User: My target is an anti-sigma factor antagonist from Bacillota, possibly just one domain of it. The site is a mostly helical surface with adjoining loops, and the binder is a nanobody.

Target: MSFQIEKFIEDKKVRIVPVGDLDIVNSKGFKDEVLKLMDENQEILIDGEKLDYMDSTGLGVLISLYKKAKSTNSKLRLTKLKPNIYKLLDITGLNNVFEII

Starting nanobody: QVQLVETGGGLVQAGGSLRLSCAASGNTSNLDIMGWFRQAPGKQRELVAAIVDKVVELYADSVKGRFTISRDNTKGSVYLQMNSLKPEDTAVYYCAAYAILPRNNIKSYWGRGTQVTVSS

In silico complex, binder last:
Amino acid sequence: MSFQIEKFIEDKKVRIVPVGDLDIVNSKGFKDEVLKLMDENQEILIDGEKLDYMDSTGLGVLISLYKKAKSTNSKLRLTKLKPNIYKLLDITGLNNVFEII
Amino acid sequence: QVQLVETGGGLVQAGGSLRLSCAASGNTSNLDIMGWFRQAPGKQRELVAAIVDKVVELYADSVKGRFTISRDNTKGSVYLQMNSLKPEDTAVYYCAAYAILPRNNIKSYWGRGTQVTVSS
Repeated sequence: MSFQIEKFIEDKKVRIVPVGDLDIVNSKGFKDEVLKLMDENQEILIDGEKLDYMDSTGLGVLISLYKKAKSTNSKLRLTKLKPNIYKLLDITGLNNVFEII
Repeated sequence: QVQLVETGGGLVQAGGSLRLSCAASGNTSNLDIMGWFRQAPGKQRELVAAIVDKVVELYADSVKGRFTISRDNTKGSVYLQMNSLKPEDTAVYYCAAYAILPRNNIKSYWGRGTQVTVSS
């Protein structure tokens, strides 16, 4: 099994752990799942500890979720990004867009 | 190889508009991110707007509602429509493009930049 989503929910706060590669195959499913959780929760934390790779489709999904969170006044934050993922954001200037903790 | 050339910069009064164009040539089919950065005198270069995965638009907070990015997917060209310009928008504007390679290695391409000057 190449991609999974682990979810930990407490008091309208959700920690979401994508496991594996976030790419064209699974990005839509990931987006849909996070959007559902945003409807029910005020704070979403995407934990990158198990996120190994992300292509442009996956990055586009993260940006779309960020835009949705801002439009609904929800809090979306990223944490524990692996060096390769963090470098992607840093080189493209997107590290200044996302809240990374 | 990819080459990026910016046009459309110039001098404009506050409240005016400019449209920047970025002509892309070479092997442009695998560019994953294209966008605009700017650098004002004495400041660090900052992201202004980007298109990710050919369709997902993103803007810096300082330009939201005033600037619009667009892309001609057949030509690989990217454009920045700048409305309601302010003196704070004065900067050299750079077109940039990125290819995301295996293991998230990044190949970056940059244009030479075009000056935008907004007078009060």

Reply: Every structure and binding outcome here is computed, not measured. Numbering runs sequentially along each chain, rather than by an antibody scheme. Each mutant is compared with the parent, the best design so far.

User: I'm thinking about V52L in the binder's CDR2. Worth it?

Reply: Probably not; binding is predicted to fall sharply. V52 rests against the target's L59 and I63, while the leucine mutant has no reliable pose. The longer side chain may not fit.

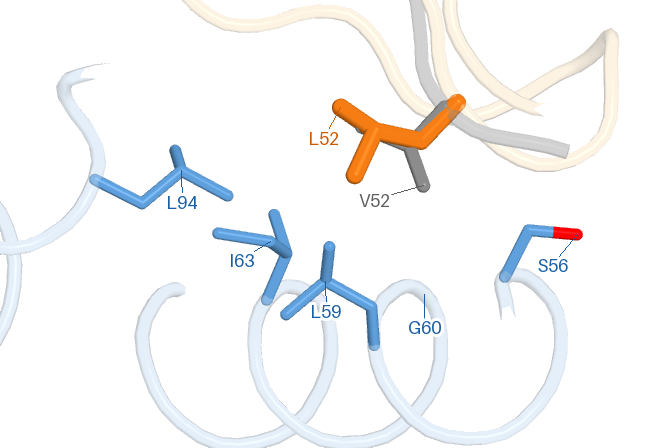
V52L near the target's L59 and I63, with the old side chain gray, the new one orange and target residues blue. Each close-up shows one of several predicted models, with close polar atoms joined by dashes; the discussion ignores those that don't recur across predictions.

User: Compare D53N with the parent: which binds more tightly?

Reply: Neither; they are predicted to be equivalent. This CDR2 residue keeps its hydrogen bond to the target's S56 and loses contact with T57, so its charge seems dispensable.

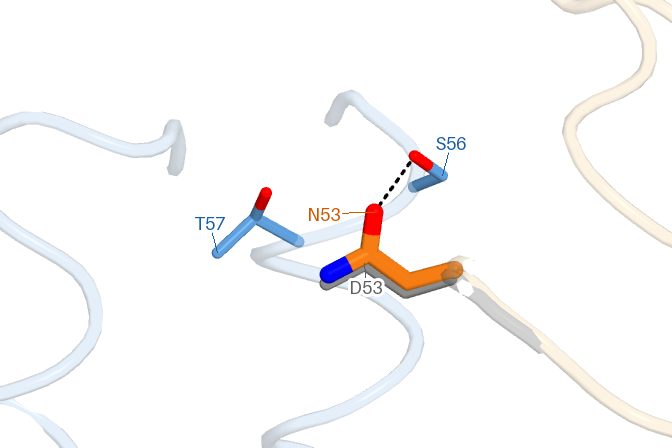
D53N beside the target's S56 and T57.

User: Does V56H/L58S improve binding, or is it a liability?

Reply: It's a major predicted liability. In CDR2, H56 trades the target's G60 for L94 while keeping I63. S58 exchanges leucine's contacts with I63, L94 and V97 for a hydrogen bond to T92's backbone. The binder's D53 also loses its contacts. Polar groups may suit this greasy patch poorly, but the swaps aren't separated.

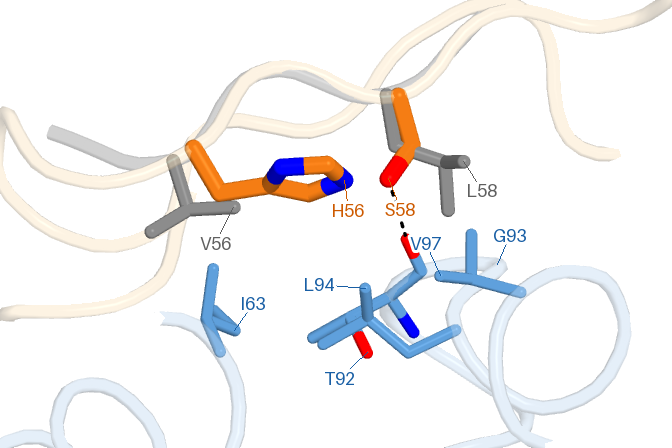
V56H/L58S near the target's I63, T92 and L94, with the old binder laid onto the new pose.

User: Tell me whether D53N/I106V gains or loses affinity.

Reply: It gains predicted affinity and becomes the parent. N53 again bonds to the target's S56, and V106 in CDR3 touches L88 and I91 just as isoleucine does. D53N alone is neutral, which points to I106V or the combination, though the contacts don't explain the gain.

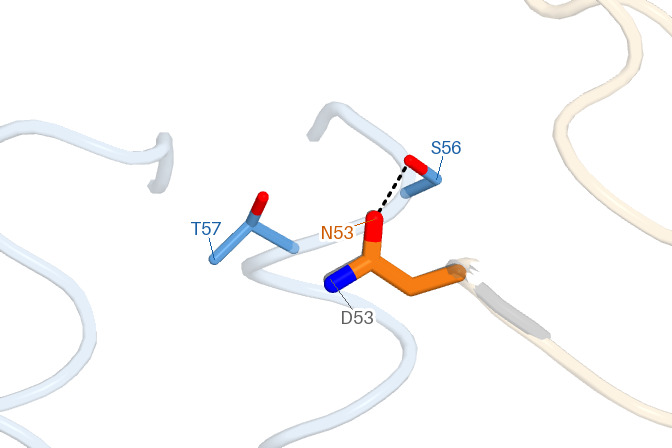
D53N, from D53N/I106V, beside the target's S56 and T57.

User: Is N53S worth making?

Reply: Not for binding; no change is expected, so N53 stays. Serine touches the target's S56 without the hydrogen bond, suggesting that bond contributes little.

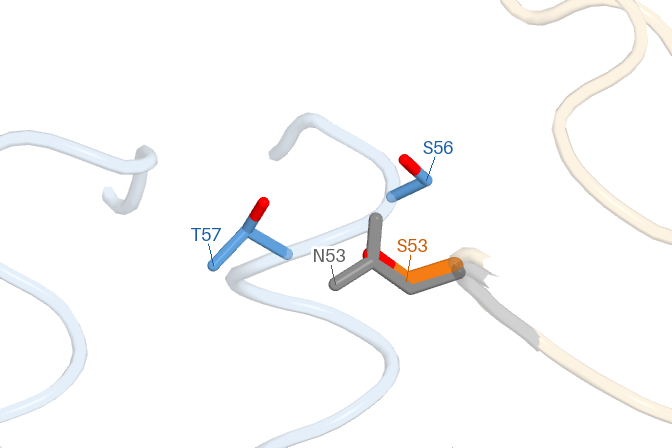
N53S with the target's S56 and T57.

User: Which binds more tightly, N104I or the parent?

Reply: The parent is predicted to. N104 in CDR3 hydrogen-bonds to the target's N84 and the backbone of M54. Isoleucine adds contact with I85 and L88, but its hydrocarbon side chain cannot replace those bonds, which probably matter more.

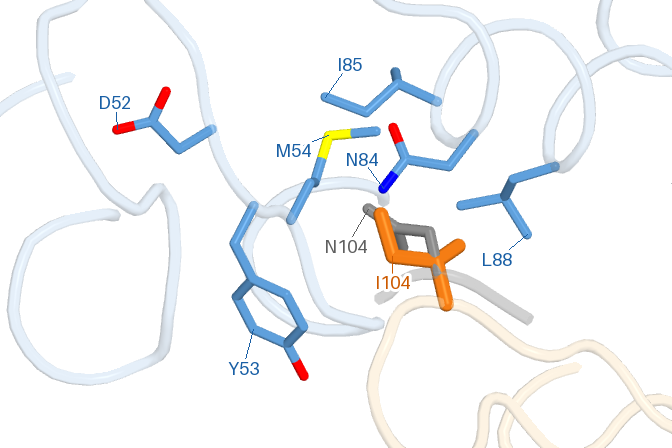
N104I among the target's Y53, M54, N84, I85 and L88.

User: Is N53R/N105D an improvement or a liability?

Reply: A severe liability, by prediction. R53 still touches the target's S56, but its hydrogen bond moves to T57. In CDR3, N105 grazes the target's K87, whereas D105 makes no lasting contact despite the opposite charges. Either swap could be responsible.

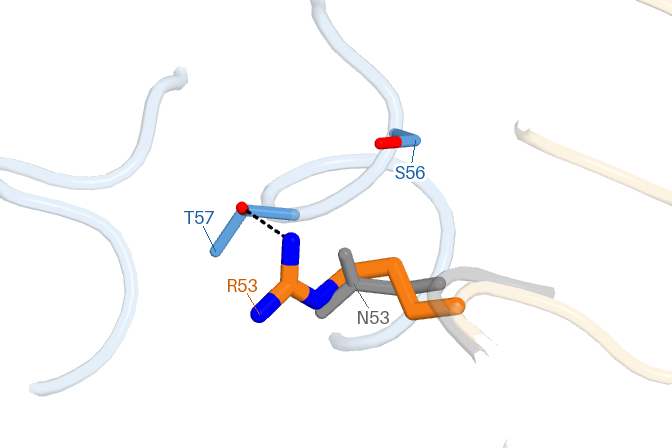
N53R, from N53R/N105D, near the target's S56 and T57.

User: Does Y98F gain or lose affinity?

Reply: It gains in the model and is carried forward. Both CDR3 rings lie against the target's I91 and T92. Tyrosine's hydrogen bond to the I91 backbone, present at the start, is already absent in the parent, so removing the hydroxyl may spare the cost of burying it.

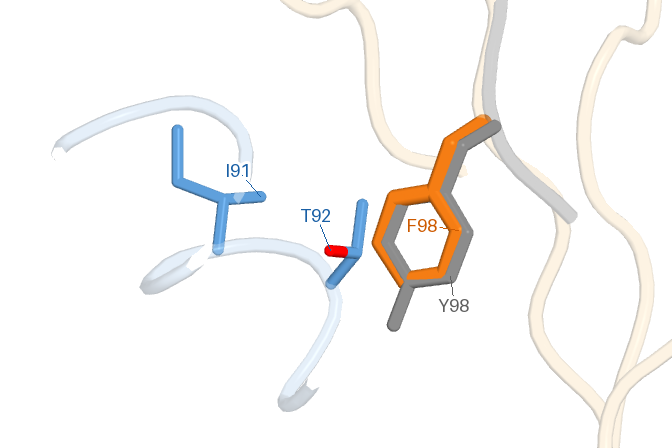
Y98F against the target's I91 and T92.

User: What about D32E/E57D? Worth it?

Reply: Probably not; weaker binding is predicted. E32 in CDR1 loses aspartate's hydrogen bond to the target's S56, and the binder's I33 loses T92. D57 in CDR2 keeps a backbone hydrogen bond to the target's K67 and adds a salt bridge, which apparently doesn't compensate.

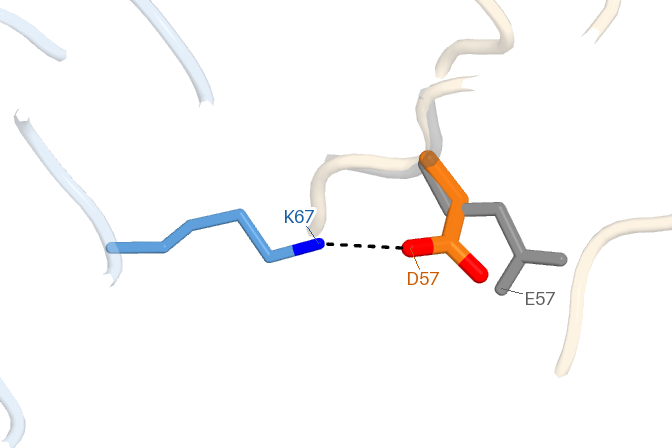
E57D, from D32E/E57D, beside the target's K67.

User: Compare L58A with the parent: which binds more tightly?

Reply: L58A is predicted to, making it the new parent. Alanine gives up the target's L94 but keeps I63 and V97, while the binder's framework residues F37 and L47 now reach G93 and L94, respectively. A small nonpolar side chain may let the framework settle closer.

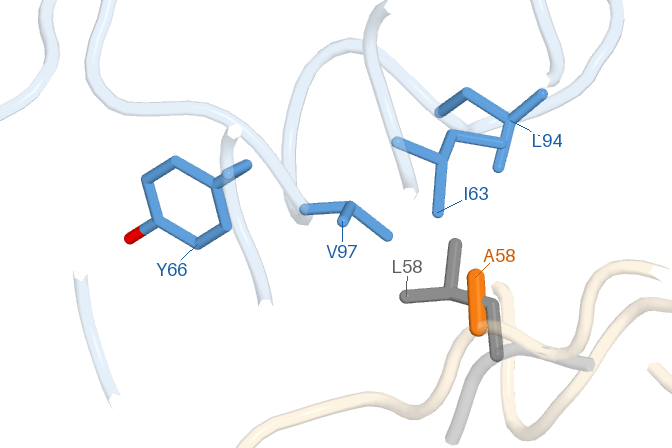
L58A near the target's I63, L94 and V97.

User: Does V56T help or hurt?

Reply: Neither; it's predicted to be neutral, and V56 stays. Threonine has nearly valine's shape and touches the same target residues, G60 and I63, so a hydroxyl seems tolerable here.

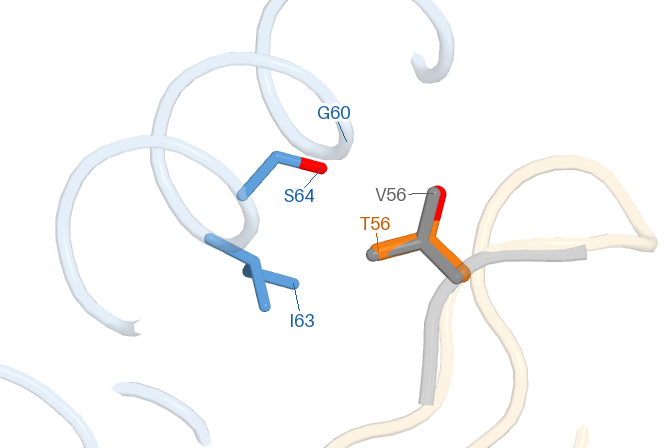
V56T beside the target's G60, I63 and S64.

User: Tell me whether A58G/I100R gains or loses affinity.

Reply: It loses a great deal of predicted affinity, and no dependable pose emerges. In the parent, A58 touches the target's I63 and V97, and I100 in CDR3 touches D55, S56 and L88. Glycine removes a methyl and arginine brings a long, charged chain; either could disrupt the fit.

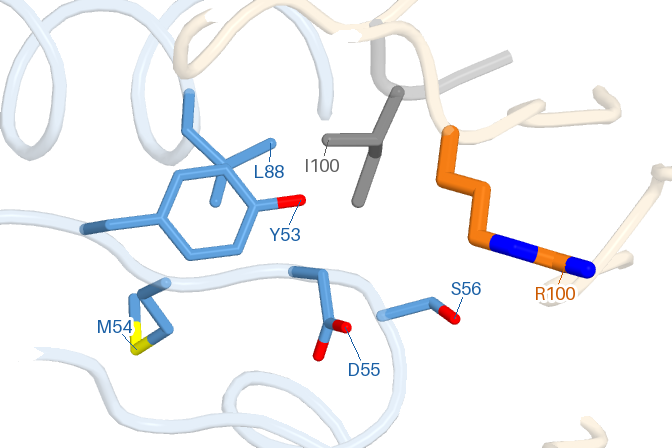
I100R, from A58G/I100R, near the target's D55, S56 and L88.

User: I'm considering N104Y. Worth it?

Reply: Probably not; binding is expected to fall. Tyrosine still touches the target's Y53 and N84 but, like isoleucine, lacks both of asparagine's hydrogen bonds. The binder's N105 also loses the hydrogen bond it makes to K87 in the parent.

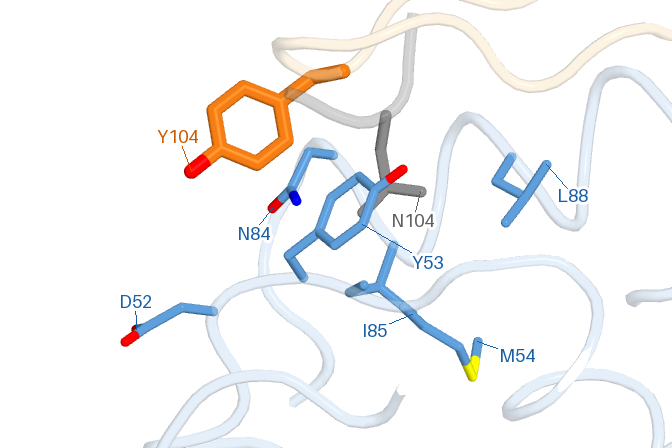
N104Y among the target's Y53, M54 and N84.

User: Between F98G and the parent, which binds more tightly?

Reply: The parent does, in the model. Glycine leaves the target's I91 and T92 without the ring, and the binder's A58 and I100 lose V97 and D55, respectively. The ring's nonpolar surface seems to matter.

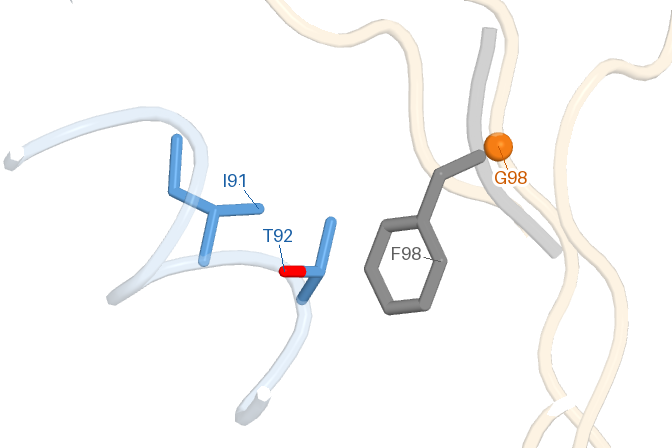
F98G near the target's I91 and T92.

User: Does I33H improve binding, or is it a liability?

Reply: It's a large predicted liability. I33 in CDR1 sits against the target's L59 and T92; histidine keeps L59 but trades T92 for S56. The binder's N53 and N105 also lose their hydrogen bonds, so the polar ring may unsettle the wider interface.

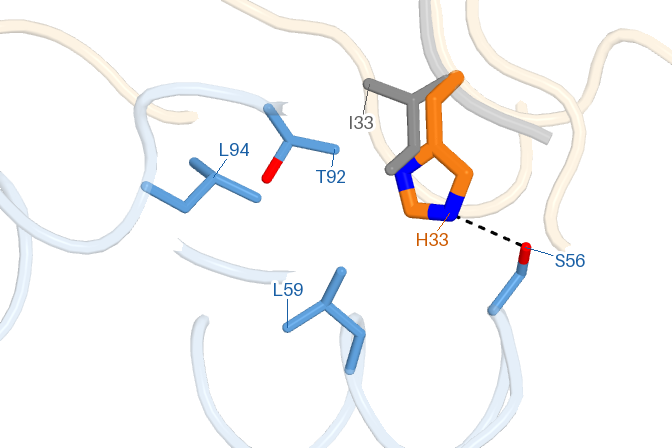
I33H among the target's S56, L59 and T92.

User: Does D32Q/R103P gain or lose affinity?

Reply: It loses predicted affinity. Q32, like E32, touches the target's S56 without hydrogen-bonding. In CDR3, R103 brushes the target's Y53 and N84, and proline only Y53. The binder's I33, V52 and N104 also lose contacts, although N53 gains a bond to the S56 backbone. Neither swap can be blamed alone.

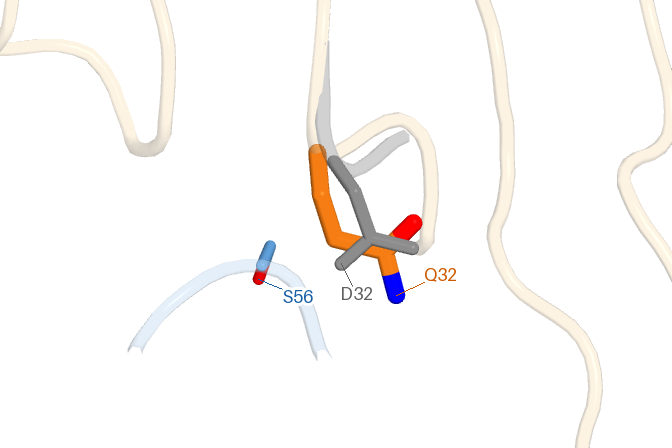
D32Q, from D32Q/R103P, beside the target's S56.

User: Which design is best overall?

Reply: The one carrying D53N/L58A/Y98F/I106V. It is predicted to bind far better than the start, with a confidently modelled interface.

Final nanobody: QVQLVETGGGLVQAGGSLRLSCAASGNTSNLDIMGWFRQAPGKQRELVAAIVNKVVEAYADSVKGRFTISRDNTKGSVYLQMNSLKPEDTAVYYCAAFAILPRNNVKSYWGRGTQVTVSS

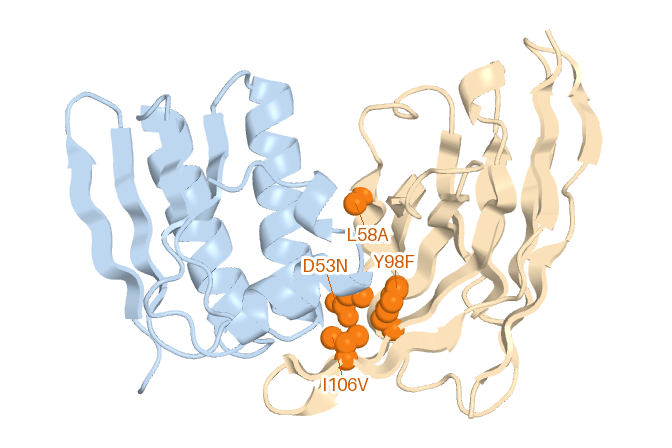
The final complex, with the target pale blue, the binder pale orange and side chains that differ from the start as orange spheres.

User: What does this target want from a binder?

Reply: The predictions favor closely fitted nonpolar side chains over the target's L59, I63, L88, I91, T92 and V97. On the binder, that means isoleucine at 33, valine at 52, alanine at 58 and phenylalanine at 98, supported by I100, V106 and the framework's F37 and L47.

They also favor asparagine at binder position 104, bonding to the target's M54 backbone and N84. Aspartate at 32 is probably worth keeping for its bond to the target's S56, though it is only ever swapped in pairs. Binder position 53 accepts aspartate, asparagine or serine, and 56 accepts valine or threonine.

The predictions argue against leucine at 52, histidine at 33, removing the ring at 98, and trading the hydrogen bonds at 104 for bulk. V56H/L58S, N53R/N105D and A58G/I100R are also best avoided, although the harmful swap within each pair remains uncertain.